The binder covers a patch of strands and neighbouring loops on an L,D-TPase catalytic domain-containing protein from Streptomycetaceae. An adjacent tyrosine and tryptophan lie at the centre of this patch, with basic, aliphatic and glycine residues around them.

Target sequence: MGRIACVDLGAQRMWVQNGSKLVYGPVPIRSGRAAFPTRDGLFHVYWRDRHHWSTIYHVSMPYSQFFSGGQAFHAVAMPLSTPPGSHGCVNMTFSGARGLWNVLHLKDPVYVWGHKR

Starting minibinder, 92 residues: DKEEIVEYIVDLFKNDKIFREFAARQYKEGSGGISESLSAKEALKLYMKKHPEKADNLSALLIFAGAFLYRKGKSSKEIAKELKKLVREVLR

The predicted pose of the binder on its target:
């Protein structure tokens, strides 16, 4: 297993490494708020949807890459510092999400740890 | 490999409650006008017509078809068999 996306909820950063080698990031993220924290664990990308429209939340989720139920990496237009956080998704800038899209593939592991402060 | 993706999605339906809940919500939002009395092939073709933006997204189509079959009470083995058939016959 070479390529893995790593999500550090404490640092609010994500990156991709291949073995010990950094291949993308670190880039800033905005993860789930205290009421709806981003789930910790080891997951795998199961659905990639470049122009996803969420019919559940009625919002655009550009560059969506789902790894755990409705939790996905995706772009947002708001500053990543905007409180209090997402409803569980890993929000990214457009450039961050686009860069990740070009690196991550279906079935790639996603490792999430910590908690958003 | 499309069949590897089928097996992974079937595994999610079998073993991942959070995924099943998400897939059920996605199904409810996307299945308007699609009768549960249809075959999986008929349902999938109608879904693709109603949602042209998803028509070339393998995972989206397999999640819909898997949820359709799951709601009918099909076993994981039956779902895997049907999804592989749909890949061969509809989703080339």
């Amino acid at each position: 297993m070479g390529r893995i996306a790593c999500v550090d909820l404490g640092a609010q950063r994500m990156w991709v490494q291949n073995g010990s080698k950094l291949v993308y990031g670190p880039v800033p993220i905005r993860s789930g708020r205290a009421a709806f924290p981003t789930r910790d664990g080891l997951f795998h990308v199961y659905w990639r949807d470049r122009h996803h429209w969420s019919t559940i939340y009625h919002v655009s989720m550009p560059y969506s890459q789902f790894f755990s139920g409705g939790q996905a990496f995706h772009a947002v237009a708001m500053p990543l510092s905007t409180p209090p956080g997402s409803h569980g998704c890993v929000n990214m800038t457009f450039s961050g999400a686009r860069g990740l899209w070009n690196v991550l593939h279906l079935k790639d592991p996603v490792y999430v740890w910590g908690h958003k402060r | 490999d499309k069949e590897e993706i089928v097996e992974y999605i079937v595994d999610l339906f079998k073993n991942d409650k959070i995924f099943r809940e998400f897939a059920a919500r996605q199904y409810k939002e996307g299945s308007g006008g699609i009768s549960e009395s249809l075959s999986a092939k008929e349902a999938l073709k109608l879904y693709m017509k109603k949602h042209p933006e998803k028509a070339d997204n393998l995972s989206a189509l397999l999640i819909f078809a898997g949820a359709f079959l799951y709601r009918k009470g099909k076993s994981s083995k039956e779902i895997a068999k049907e999804l592989k058939k749909l890949v061969r016959e509809v989703l080339r």

Every structure and outcome described here is computed rather than measured.

In the starting design, helix 1 of the binder lies against target His44, Tyr46, Leu106 and Lys107. Helix 2 reaches from target Arg39 across Tyr46 and Trp47 to Thr55. Helix 4 and a nearby loop meet the same aromatic pair and hydrogen-bond to the target backbone. Each mutant is built on and compared with the running best, initially this design.

The mutant p.Ile18Leu ranks far worse. Both side chains at this helix 2 position rest on target Arg39, but contacts shift elsewhere: binder Leu58 and Ser59 reach target Leu106, while binder Glu4 loses its salt bridge to target Lys107 and binder Tyr8 leaves target Tyr46. Moving the side-chain branch may alter how the whole binder sits.

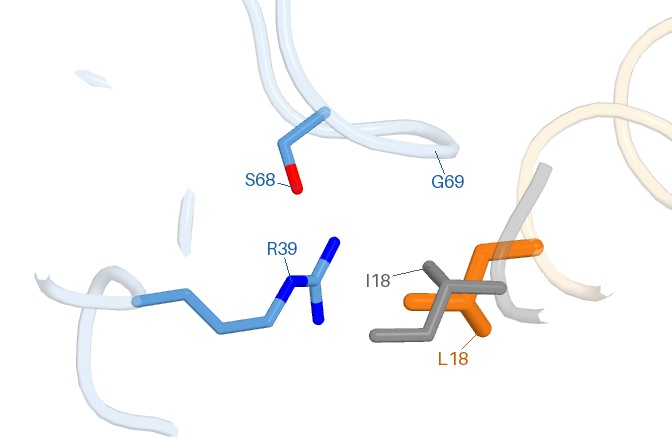
The p.Ile18Leu site, with the old side chain gray, the new one orange, and target Arg39, Ser68 and Gly69 blue. Here and below, any dashes link polar atoms that lie close in one sampled model; a bond that most other predictions lack is treated as absent in the text.

With p.Gly30Gln, the design ranks better and becomes the running best. Glycine makes no stable target contact, and glutamine only grazes target Thr55, while binder Phe22 loses contact with target Tyr46. The benefit may come from steadying helix 2, since glutamine favors a helix much more than glycine does.

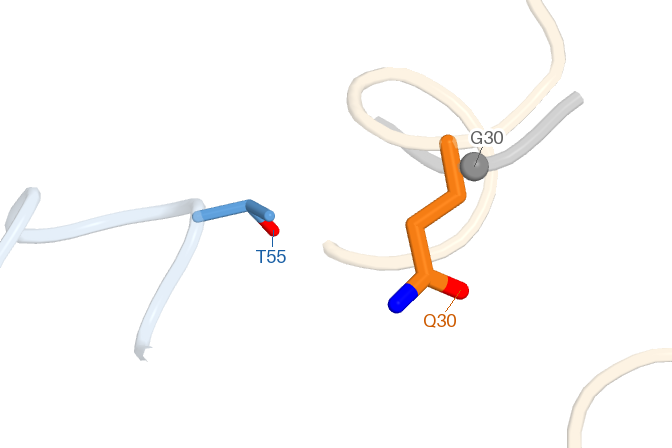
The p.Gly30Gln mutation beside target Thr55.

In helix 1, p.Ile5Met is expected to reduce affinity greatly. Isoleucine rests against target Lys107 in the running best, and methionine reaches both Lys107 and Leu106. The contacts do not explain the loss, although ordering a more flexible side chain may carry a cost.

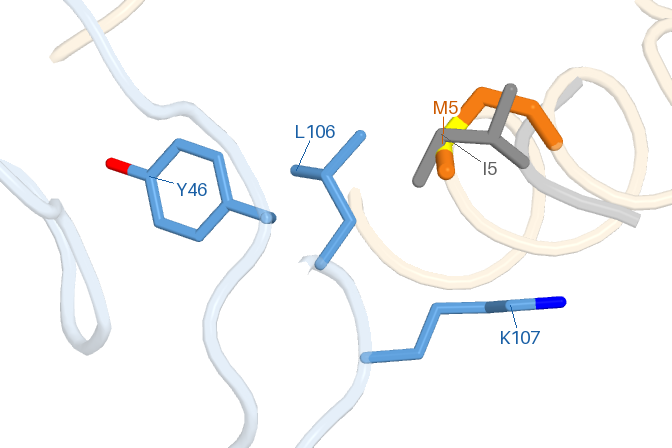
The p.Ile5Met mutation with target Tyr46, Leu106 and Lys107.

The double mutant p.Ile18Asp/p.Asn57Asp ranks far worse. It cannot be placed reliably on the target, so its contacts are unknown. Previously, binder Ile18 lay against target Arg39, and the binder's loop residue Asn57 hydrogen-bonded to the backbone of target Arg48. Either new carboxylate could be costly to remove from water.

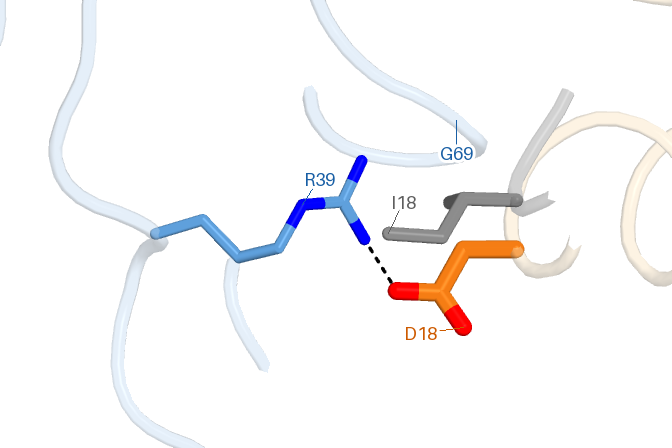
The p.Ile18Asp mutation near target Arg39 and Gly69.

Predicted affinity is essentially unchanged by p.Ile18Val/p.Glu29Asp, which is not carried forward. The smaller valine only brushes target Arg39 and Gly69, while aspartate, also in helix 2, keeps the contact with target Thr55 and adds a hydrogen bond to it. A loss and a gain may cancel, or both mutations may be neutral.

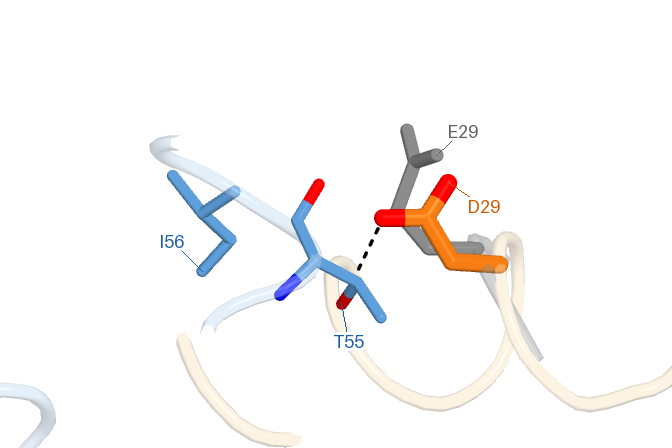
The p.Glu29Asp mutation beside target Thr55 and Ile56.

A large drop in predicted affinity follows p.Ile63Phe. The isoleucine in helix 4 fits against target Tyr46 and Trp47, whereas the mutant has no dependable binding arrangement. A rigid, larger ring probably does not fit the space beside this aromatic pair.

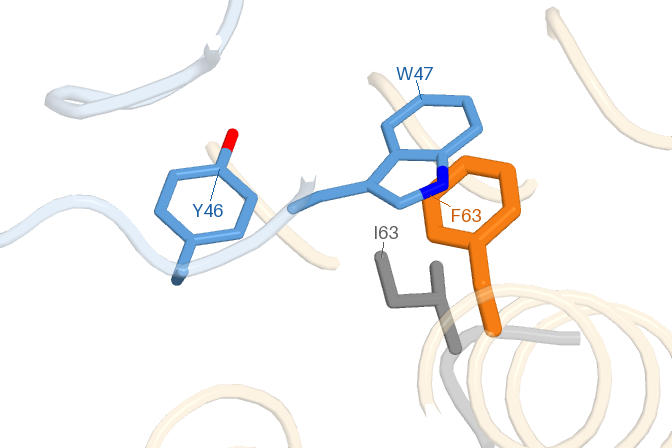
The p.Ile63Phe mutation with target Tyr46 and Trp47.

The combination p.Leu12Phe/p.Asn57Ala ranks far worse, and its position on the target is uncertain. Phenylalanine enlarges a helix 1 residue that touched target Tyr46, and alanine removes the amide at the position bonded to the backbone of target Arg48. Crowding, a missing hydrogen bond or both could be responsible.

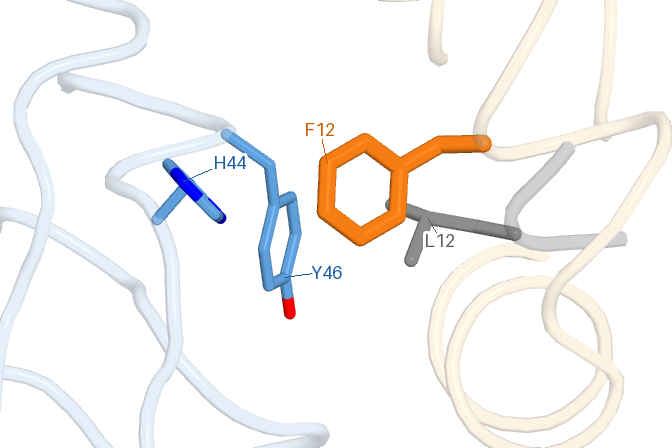
The p.Leu12Phe mutation near target His44 and Tyr46.

On its own, p.Asn57Ser is expected to reduce affinity sharply. Serine makes only glancing contact with target Trp47 and Arg48, and the hydrogen bond to the Arg48 backbone disappears. Polarity alone seems insufficient here, because the side chain must also reach its partner.

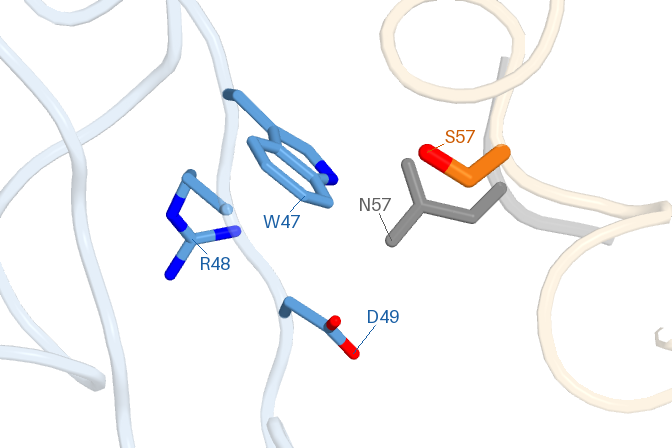
The p.Asn57Ser mutation with target Trp47, Arg48 and Asp49.

The mutant p.Ile5Leu/p.Tyr8Phe ranks better, and both mutations join Gln30 in the running best. Residue 5 trades target Lys107 for the hydrophobic Leu106. Phenylalanine retains tyrosine's contacts with target His44 and Tyr46 and adds Val45 and Lys107, while binder Ile9 now meets target Tyr46. Helix 1 appears to settle more snugly, though neither mutation can be credited separately.

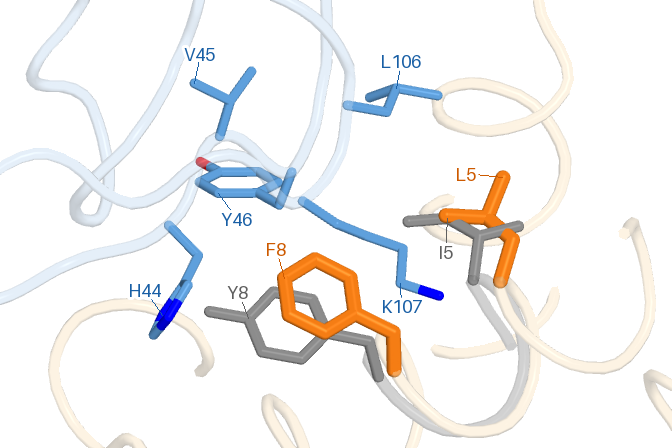
The p.Ile5Leu/p.Tyr8Phe mutations among target His44, Val45, Tyr46, Leu106 and Lys107.

Introducing p.Ile9Tyr leaves the ranking about level, so isoleucine stays. Tyrosine preserves the contact with target Tyr46 and adds a hydrogen bond to its backbone. Along the same helix, however, Glu4 loses its salt bridge and Phe8 parts from target His44 and Val45, which plausibly offsets the new bond.

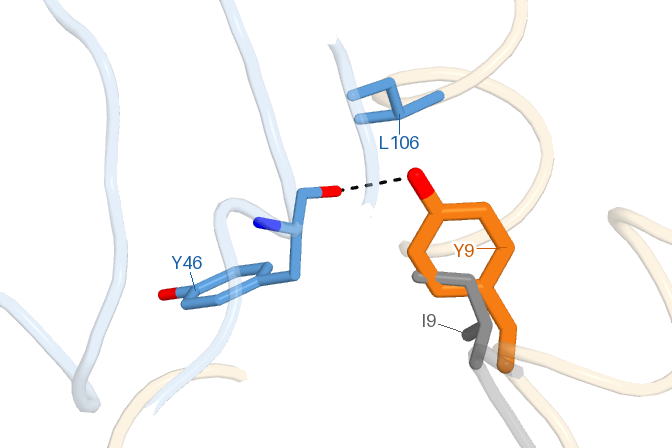
The p.Ile9Tyr mutation beside target Tyr46 and Leu106.

For p.Leu12Tyr/p.Phe22Tyr, the expected reduction in affinity is large, and no trustworthy complex emerges. In the running best, Leu12 touches target Tyr46, and Phe22 of helix 2 nestles among target Trp47, Ile56, Phe66, Gly69 and Gly70. Extra bulk at position 12 or a buried hydroxyl at position 22 could disturb this packing.

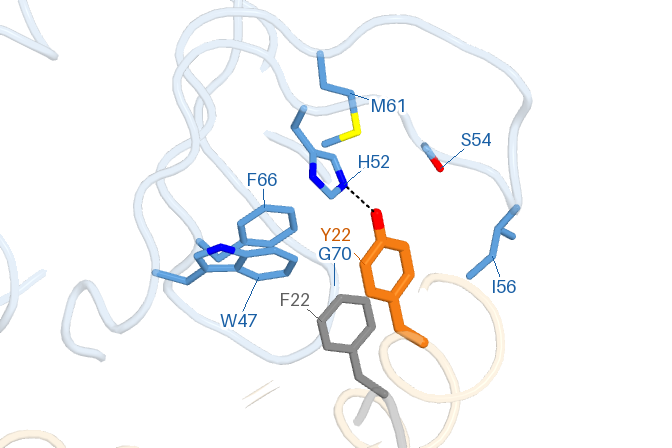
The p.Phe22Tyr mutation with surrounding target residues, including Trp47, Ile56, Phe66 and Gly70.

The p.Gln26Leu mutant ranks about the same and is set aside. Like glutamine, leucine in helix 2 lies against target Trp47, and it also reaches Ile56. Binder Asn57 gains a hydrogen bond to target Trp47, but binder Phe8 and Glu29 lose target Val45 and Thr55, respectively. The exchange seems roughly even.

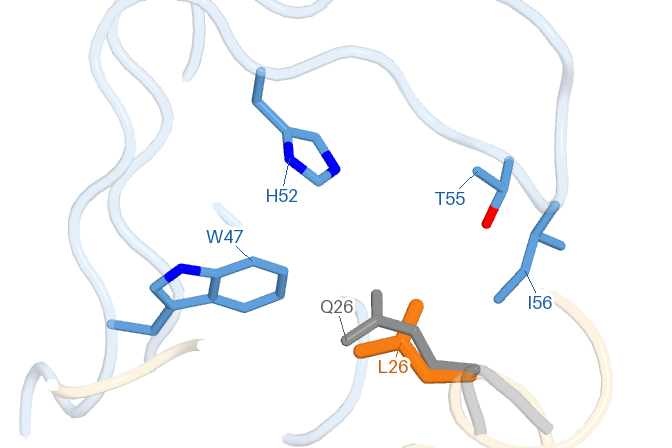
The p.Gln26Leu mutation near target Trp47, His52, Thr55 and Ile56.

In helix 4, p.Ser59Asp ranks far worse. Serine hydrogen-bonds to the backbone of target Tyr46 and touches Trp47. Aspartate keeps Trp47 and adds target Leu106, but bonds to the Arg48 backbone instead, and binder Ile9 loses target Tyr46. A charged group so close to the strand may be a poor substitute for a small hydroxyl.

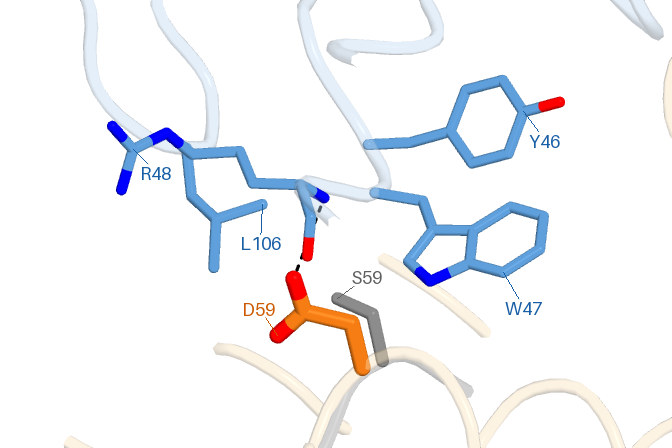
The p.Ser59Asp mutation with target Tyr46, Trp47, Arg48 and Leu106.

The pair p.Leu12Ile/p.Ser59Glu is expected to reduce affinity. Residue 12 still touches target Tyr46, while glutamate makes the same switch of backbone partner as aspartate. Binder Ile9, Phe22 and Glu29 lose target Tyr46, Ile56 and Thr55, respectively. This is consistent with acids being unsuitable at position 59, although the accompanying mutation may contribute.

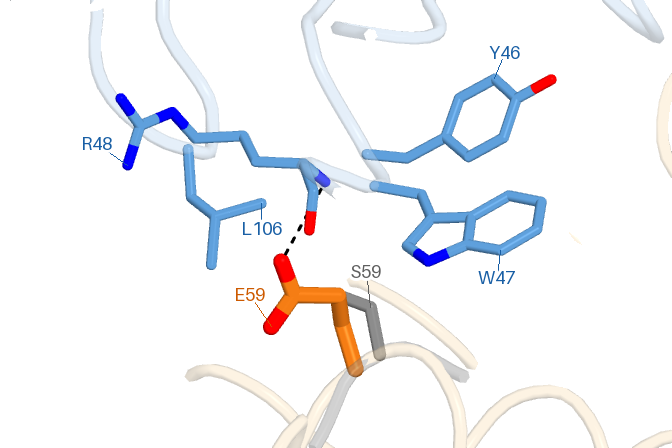
The p.Ser59Glu mutation beside target Tyr46, Trp47, Arg48 and Leu106.

With p.Phe22Trp, the design ranks worse. The larger ring keeps target Trp47, Gly69 and Gly70 and gains Tyr46, but gives up Ile56 and Phe66. Binder Ile9, Gln26 and Glu29 also lose contacts, suggesting that tryptophan sits differently and displaces other parts of the interface.

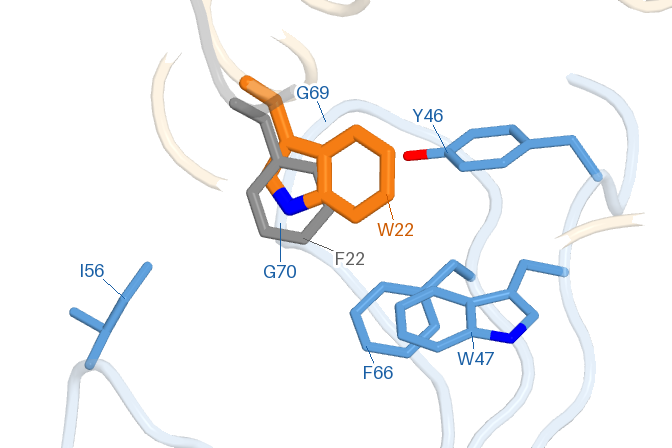
The p.Phe22Trp mutation among target Tyr46, Trp47, Ile56, Phe66, Gly69 and Gly70.

The mutation p.Phe22Leu is expected to reduce affinity severely, and the binder's placement becomes unreliable. Leucine is hydrophobic but lacks the flat ring that spanned target Trp47, Ile56 and Phe66. Together with the tryptophan result, this suggests that the site selects for phenylalanine's size and shape.

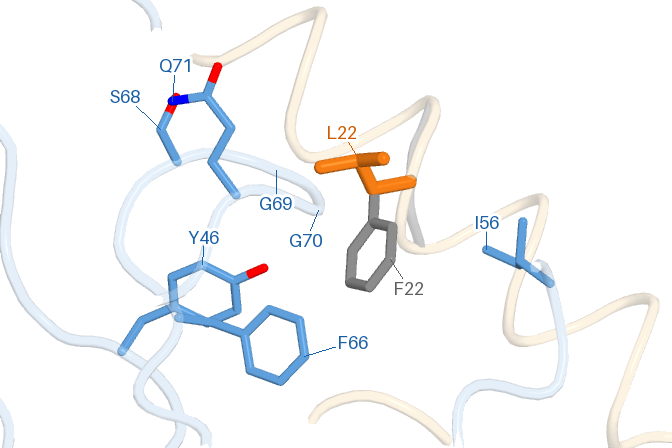
The p.Phe22Leu mutant laid onto the earlier design's pose, near target Tyr46, Ile56, Phe66, Gly69 and Gly70.

Predicted affinity falls with p.Ala60Leu. Both residues touch target Trp47 from helix 4, but with leucine present, binder Ser59 shifts from target Trp47 to Leu106. Binder Phe22 gains target Tyr46, while binder Ile9 and Glu29 lose their contacts. The added bulk probably disturbs a close fit.

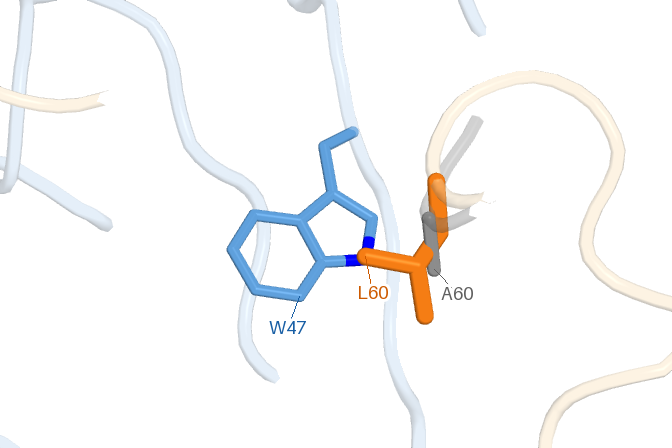
The p.Ala60Leu mutation against target Trp47.

The p.Asn57Tyr mutant ranks far worse and yields no credible docking arrangement. A bulky phenol is unlikely to reproduce asparagine's hydrogen bond to the backbone of target Arg48. As with serine, the geometry of the polar group seems to matter.

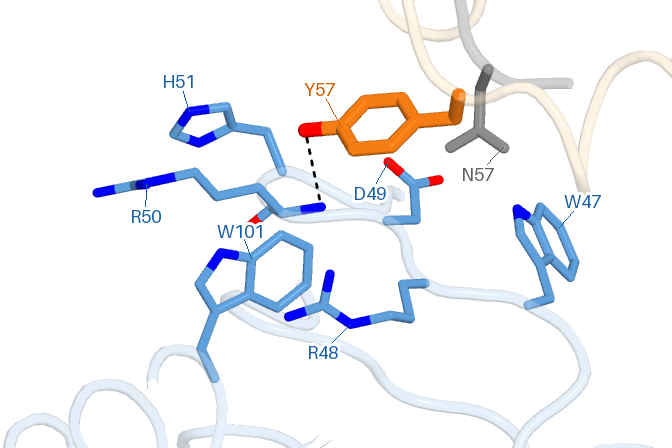
The p.Asn57Tyr mutation with nearby target residues, including Trp47, Arg48, Asp49 and Trp101.

The best design overall carries p.Ile5Leu/p.Tyr8Phe/p.Gly30Gln. It ranks better than the starting design, and its interface is predicted with confidence.

Final sequence: DKEELVEFIVDLFKNDKIFREFAARQYKEQSGGISESLSAKEALKLYMKKHPEKADNLSALLIFAGAFLYRKGKSSKEIAKELKKLVREVLR

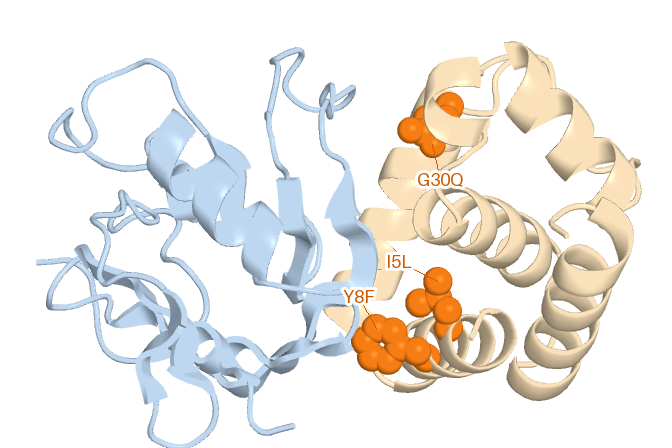
The final complex, with the target pale blue, the binder pale orange and the side chains that differ from the start as orange spheres.

The predictions favor a binder that closely surrounds target Tyr46 and Trp47. Binder Phe8, Ile9, Leu12 and Phe19 supply hydrophobic surface for Tyr46, Gln26 and the small Ala60 meet Trp47, and Ile63 bridges both. Phenylalanine at binder position 22 suits the hollow beside target Ile56 and Phe66. The binder's neutral polar residues Asn57 and Ser59 anchor it to the backbone of target Arg48 and Tyr46.

Around this core, the predictions favor binder Leu5 together with Phe8, glutamine over glycine at position 30, and apparently a beta-branched residue at 18, while positions 9, 26 and 29 show some tolerance. They disfavor methionine at 5, leucine at 18, a larger or smaller residue at 22, replacement of Asn57, acids at 59, and extra bulk at 60 or 63.